# Minibinder mutations at the surface of a DUF2218 protein

The target is a DUF2218 domain-containing protein from Gammaproteobacteria, and the sequence used here may be a single domain of it.

Target sequence: MKTQTSLNTVEARRIAKRLLNHWKHKFEVSESDTEFRIMMPTATVVLTPSEQQLTARIESELEDHTRLEGVVIDHLNRMAQQEFNVTWSQV

Starting minibinder, 71 residues: SEEEEGELSGAEAEERRRLRALYRRALSDPELWAAFKRALSDPEAFRALVRRFGSYRMVAKVRDAVRALEN

This is the structural model for those sequences.
Amino acid sequence: MKTQTSLNTVEARRIAKRLLNHWKHKFEVSESDTEFRIMMPTATVVLTPSEQQLTARIESELEDHTRLEGVVIDHLNRMAQQEFNVTWSQV
Amino acid sequence: SEEEEGELSGAEAEERRRLRALYRRALSDPELWAAFKRALSDPEAFRALVRRFGSYRMVAKVRDAVRALEN
Repeated sequence: MKTQTSLNTVEARRIAKRLLNHWKHKFEVSESDTEFRIMMPTATVVLTPSEQQLTARIESELEDHTRLEGVVIDHLNRMAQQEFNVTWSQV
Repeated sequence: SEEEEGELSGAEAEERRRLRALYRRALSDPELWAAFKRALSDPEAFRALVRRFGSYRMVAKVRDAVRALEN
């Protein structure tokens, strides 16, 4: 199952880097010029920053990963110090 | 020989399947998720999960994943 959402922000790279650094001690992570990846046991979180958006995608083995969507958004809100209103869409 | 590919290889594959299945259940079952959250701070709750699922290693790995997702 793959879902994604986009957050409107001009600080997308900073927010993504903060979340990757927060989780790098718990999960395997990777970083490239275009994306940040966090590898969890049954899922991968992919953060793609642009100038005006941060896109978060969850790729998982689950038929319903709503818990992970909530976890990701709760953490992104915390890293950004603001509350985003998001809708997750299947991709 | 013929019969079994190494028992360690088969046992490892089965252990990985059981671990992933338990992790998936914890993510999708609110009562199991809450039980793992309690086990983060309550040793008796942790031991109860080990008795229920029969594997200290598996329960500890899922508990650690839940801690990472909560923090």

The site includes the target's helical residues H22, W23, R67, L68, V71, H75 and R78, along with M40 on a strand. Target loops supply K26, F27, P41, T42 and the largely acidic stretch from E61 to D64.

All structures and binding outcomes here come from computational prediction, not measurement. Each trial mutates the binder and is compared with the reference, meaning the best design up to that point.

## Trial 1: L27G

Binder L27, in helix 1, rests against target L62 and L68. With glycine there, the modelled interaction gets weaker. G27 only grazes target L62, D64 and R67, and binder L69 loses contact with target L68. The likely cost is lost hydrophobic packing.

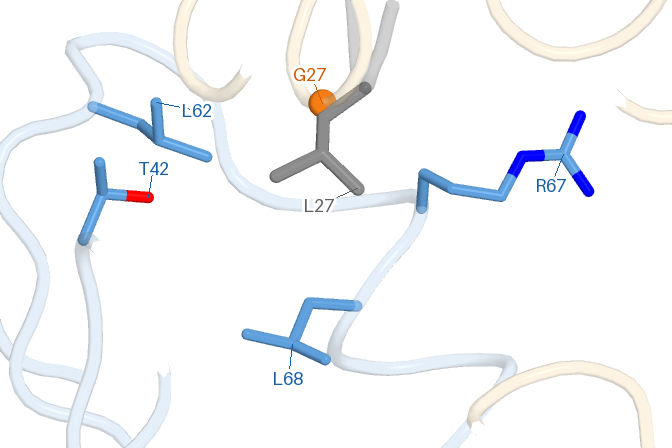
L27G near target T42, L62, R67 and L68, with the old side chain gray, the new one orange and target residues blue. Each close-up shows one of several predicted models, with close polar atoms joined by dashes; only those that persist from model to model count as bonds in the text.

## Trial 2: L27E

Glutamate replaces the same leucine beside target L62 and L68. The mutation is predicted to destabilize the complex severely. The binder cannot be placed reliably, perhaps because a charge is costly to bury between leucines.

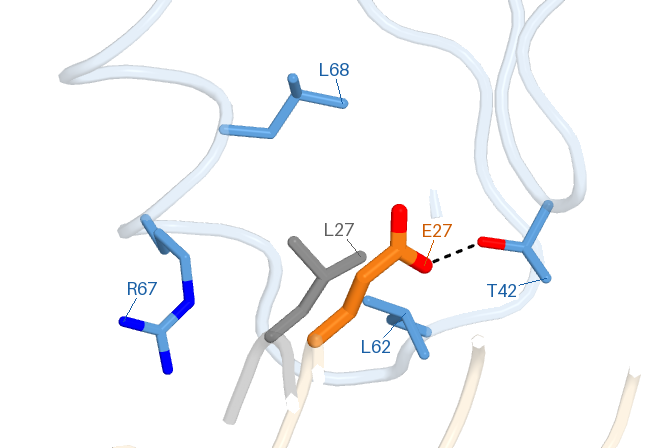
L27E with target T42, L62, R67 and L68.

## Trial 3: W33R

Binder W33, in helix 2, lies against target R67 and here becomes arginine. The modelled interaction gets much weaker, and no dependable binding arrangement emerges. Repulsion between the two positive side chains is a plausible cause.

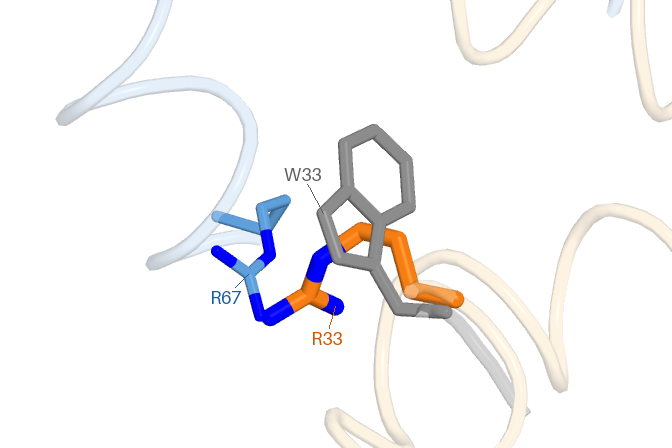
W33R overlaid on the reference pose, beside target R67.

## Trial 4: L27Q

Glutamine, polar but uncharged, takes over from the binder leucine that touches target L62 and L68. A large destabilization is predicted, with the binder's placement left uncertain. Since glutamine and glutamate both fare worse than glycine, polar groups seem more damaging here than an empty space.

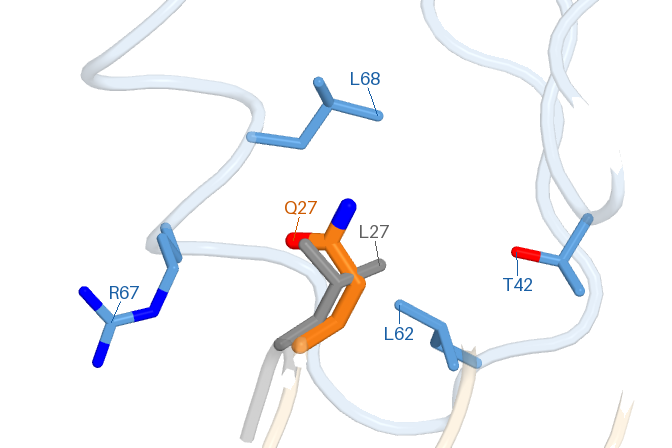
L27Q among target T42, L62, R67 and L68.

## Trial 5: L69A

Binder L69, in helix 4, sits among target F27, M40, L68 and V71. Shortening it to alanine greatly weakens the modelled interaction. There is no trustworthy pose to inspect, but a methyl group is probably too small for this hydrophobic pocket.

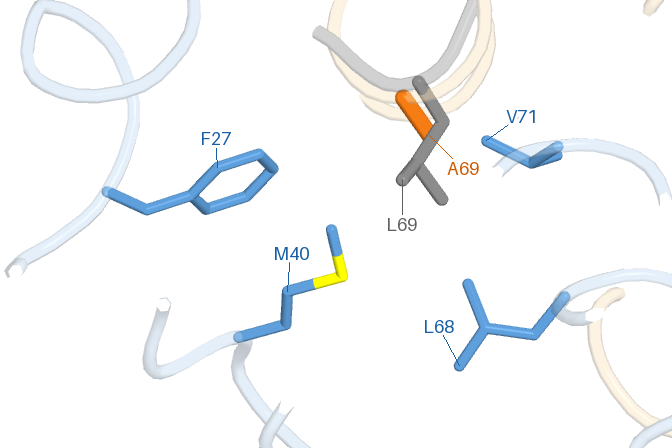
L69A with target F27, M40, L68 and V71.

## Trial 6: S28E

Binder S28, in helix 1, has no consistent contact with the target. Changing it to glutamate is predicted to stabilize the complex, and this variant replaces the starting design as the reference. E28 leans on target L62 and hydrogen bonds to the backbone of target E63, while binder R24 loses its packing against target T42. Reaching the loop may help, although this trial alone cannot establish why.

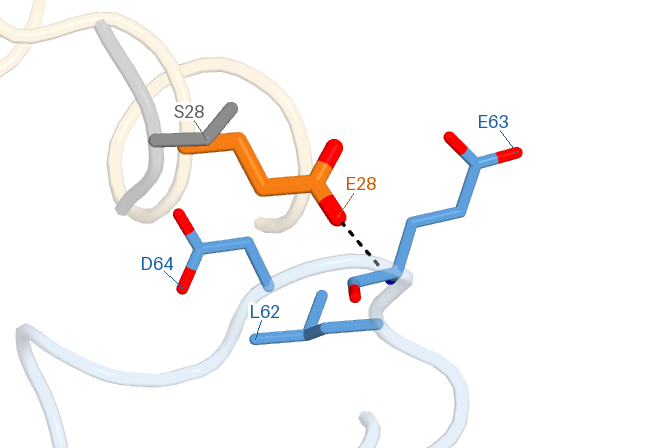
S28E beside target L62, E63 and D64.

## Trial 7: W33K

Lysine replaces the binder tryptophan lying against target R67. The modelled interaction gets far weaker, leaving no reliable pose. As with arginine, the likely problem is trading an aromatic face for a positive charge next to another positive charge.

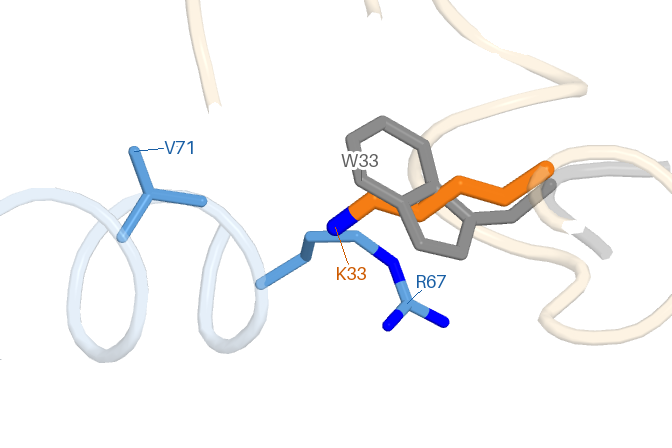
W33K overlaid on the reference pose, with target R67 and V71.

## Trial 8: A65F

Binder A65, in helix 4, only brushes target F27. Phenylalanine here is predicted to stabilize the complex greatly, so the reference now carries both S28E and A65F. The new ring contacts target F27 and P41, probably covering nonpolar surface that alanine cannot reach. Helix 1 also gains packing, with binder R20 against target E61 and binder R24 against target T42.

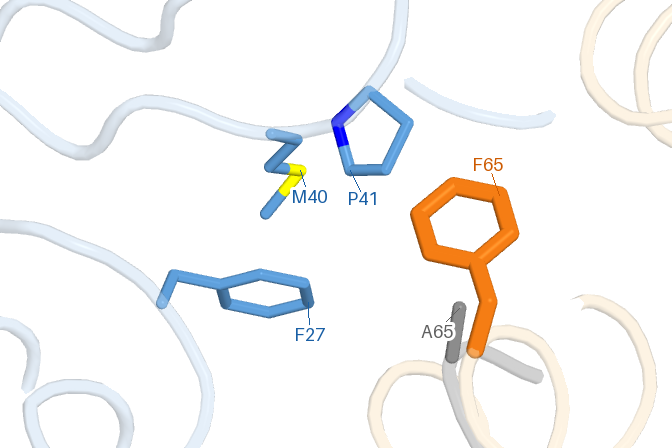
A65F with target F27, M40 and P41.

## Trial 9: F65I

Isoleucine replaces the binder ring that spans target F27 and P41. The modelled interaction gets weaker. I65 still meets target F27 but misses P41, and the packing just gained by binder R20 and R24 disappears. Hydrophobicity alone seems insufficient without the ring's reach and flat shape.

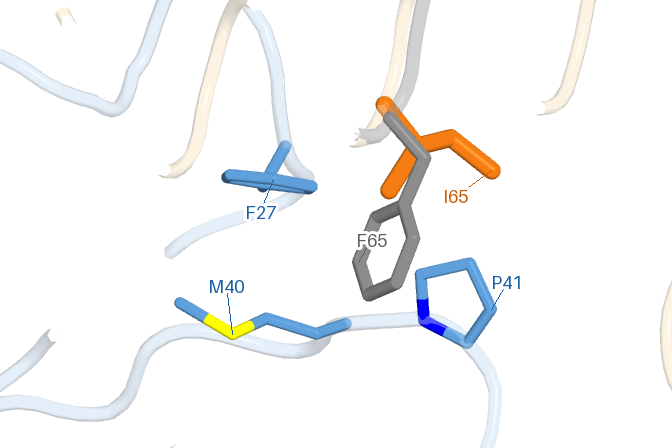
F65I near target F27, M40 and P41.

## Trial 10: R24K

Binder R24, in helix 1, touches target T42 and L62 and forms a salt bridge with target E61. Lysine leaves the modelled interaction about as strong, and arginine is kept. K24 lies against target T42 and E61 without the salt bridge, suggesting that this ion pair is dispensable.

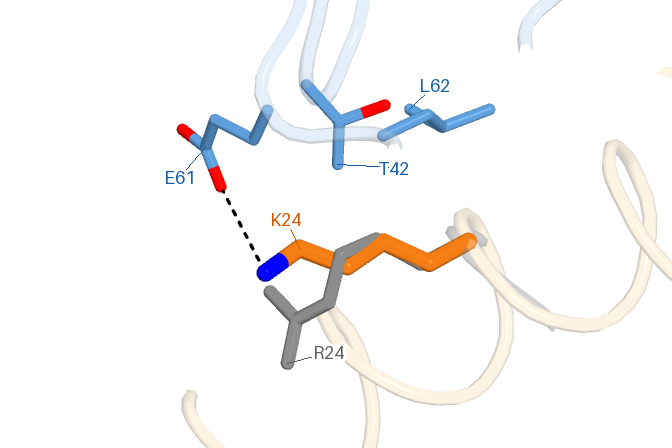
R24K with target T42, E61 and L62.

## Trial 11: E28G

Glycine removes the binder side chain that contacts target L62 and the backbone of E63. Predicted stability is essentially unchanged, and the reference stands. G28 only skims target L62 and loses the hydrogen bond, while binder L69 picks up target W23. The bond therefore appears unnecessary, at least with binder F65 present.

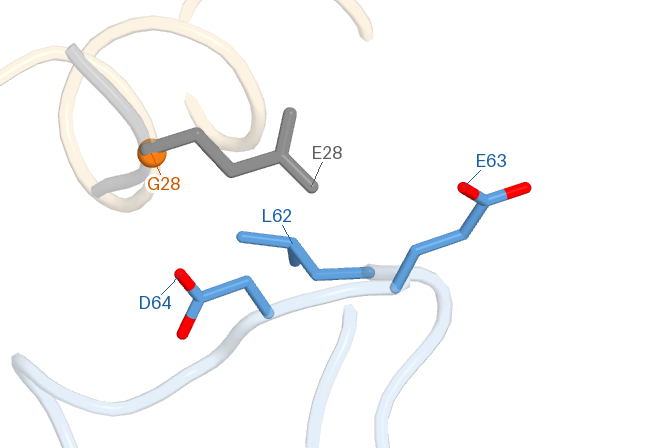
E28G beside target L62, E63 and D64.

## Trial 12: L69F

Binder L69, which now contacts target F27, M40 and V71, grows to phenylalanine. This is predicted to destabilize the complex strongly. F69 keeps those partners and adds target W23 and L68, so the contacts alone do not explain the loss. The ring may be too bulky or rigid for the pocket.

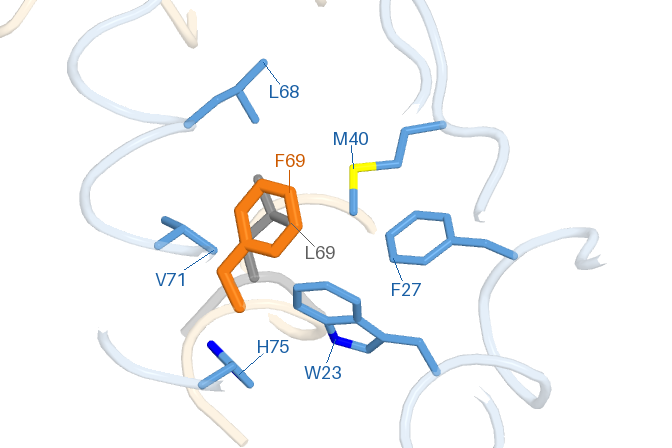
L69F among target W23, F27, M40, L68, V71 and H75.

## Trial 13: E28L

Leucine replaces binder E28, the partner of target L62 and the E63 backbone. The modelled interaction holds roughly steady, so glutamate stays. L28 rests on target L62 and D64, and binder L27 gains target R67. With glutamate, glycine and leucine performing alike, the contacts do not explain the earlier advantage over serine.

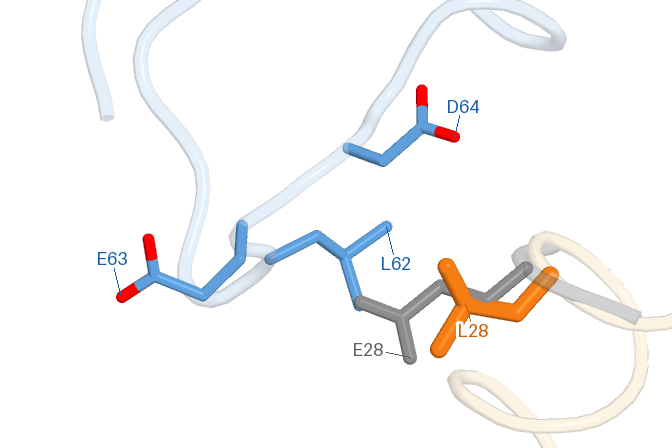
E28L with target L62, E63 and D64.

## Trial 14: L27W

Binder L27, against target L62 and L68, becomes tryptophan. The result is a weaker modelled interaction. W27 keeps both partners, extends to target R67 and V71, and forms a backbone hydrogen bond with R67. Binder L69 gains target W23, but binder R24 loses target T42. Accommodating the large ring may disturb the fit of helix 1.

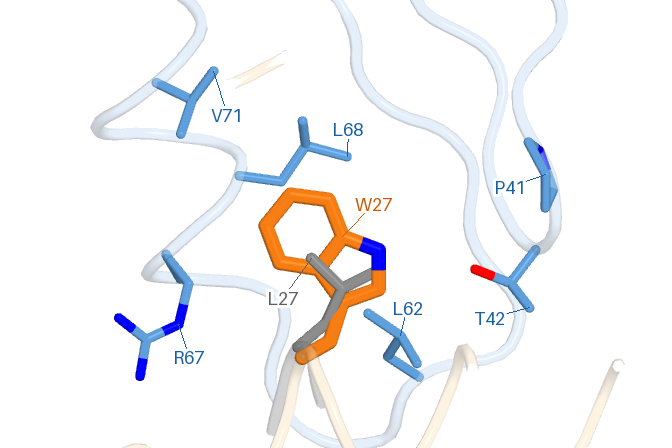
L27W among target P41, T42, L62, R67, L68 and V71.

## Trial 15: F65G

Glycine replaces binder F65, which covers target F27 and P41. The modelled interaction gets much weaker. G65 makes no lasting target contact, and binder R20 loses its packing against target E61, though binder L69 regains target L68. The loss exceeds that with isoleucine, consistent with this position rewarding nonpolar coverage.

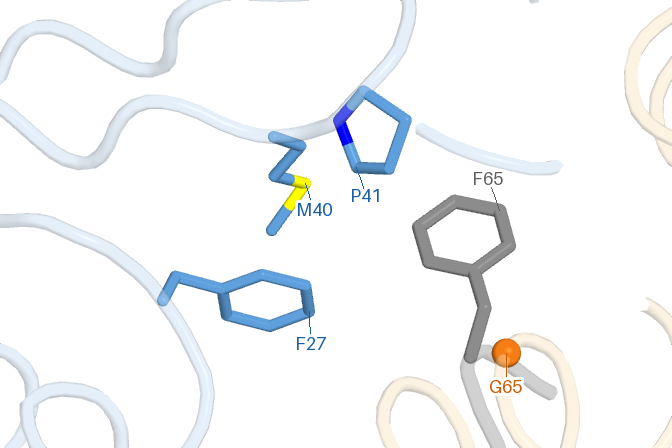
F65G near target F27, M40 and P41.

## Trial 16: W33Y

Tyrosine takes the place of binder W33 next to target R67. Little change in stability is predicted, and tryptophan is retained. Y33 preserves the contact, while binder L69 trades target F27 for L68. Either aromatic ring could plausibly offer the arginine a cation–π partner.

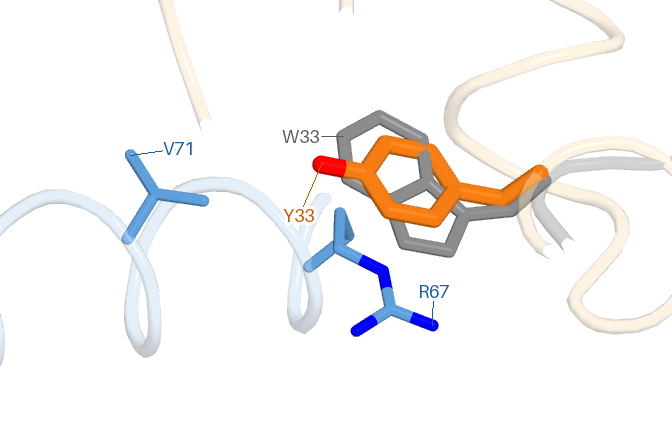
W33Y with target R67 and V71.

## Trial 17: W33Q

The binder tryptophan against target R67 becomes glutamine. This is predicted to destabilize the complex. Q33 still touches that arginine, and binder L69 again exchanges target F27 for L68. These contacts match tyrosine's, so the difference probably lies in the missing aromatic ring. The milder penalty than with arginine or lysine fits glutamine's lack of charge.

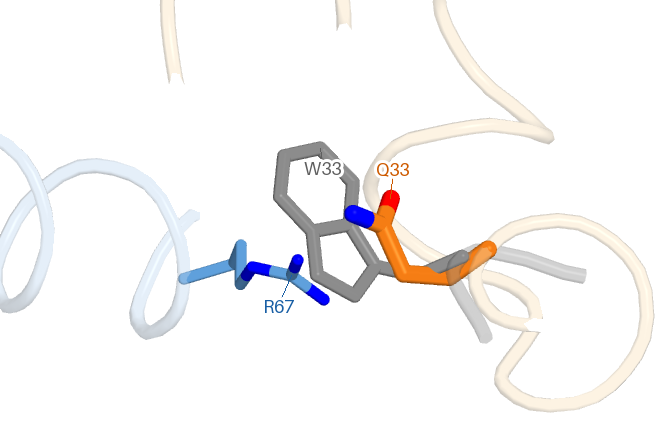
W33Q beside target R67.

## The final design: S28E and A65F

The best design overall is the trial 8 variant, carrying S28E and A65F. Its modelled interaction is far stronger than the starting design's, and its interface is predicted with confidence.

Final sequence: SEEEEGELSGAEAEERRRLRALYRRALEDPELWAAFKRALSDPEAFRALVRRFGSYRMVAKVRDFVRALEN

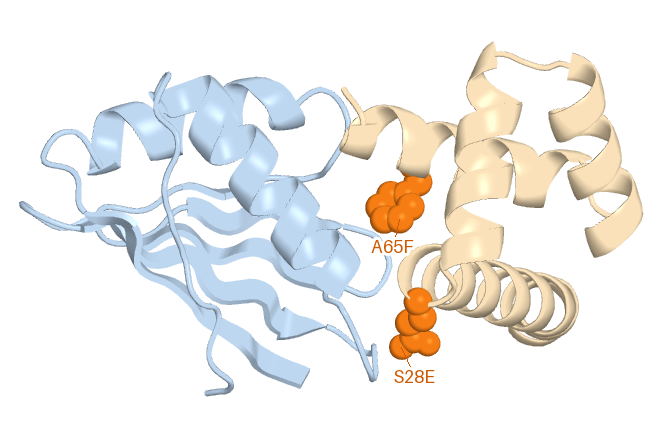
The whole final complex, with the target pale blue, the binder pale orange and the side chains changed by S28E and A65F as orange spheres.

## What this target wants from a binder

The predictions favor well-fitted hydrophobic side chains at binder positions 27, 65 and 69. Leucine suits position 27, against target L62 and L68, and position 69, among target F27, M40 and V71. Position 65 does best with phenylalanine spanning target F27 and P41. Binder position 33 favors tryptophan or tyrosine against target R67.

Binder position 24 accepts arginine or lysine, and position 28 accepts glutamate, glycine or leucine. The final model also has a salt bridge from binder R20 to target E61, packing of binder Y23 against target P41, and backbone hydrogen bonds from binder A68 to target W23 and from binder N71 to target H22 and R78. No trial tests these positions.

The predictions disfavor polar residues at binder position 27, positive charge or loss of the ring at 33, and smaller side chains at 27, 65 or 69. They also disfavor enlarging either leucine to the aromatic residues tried, even though those touch more of the target.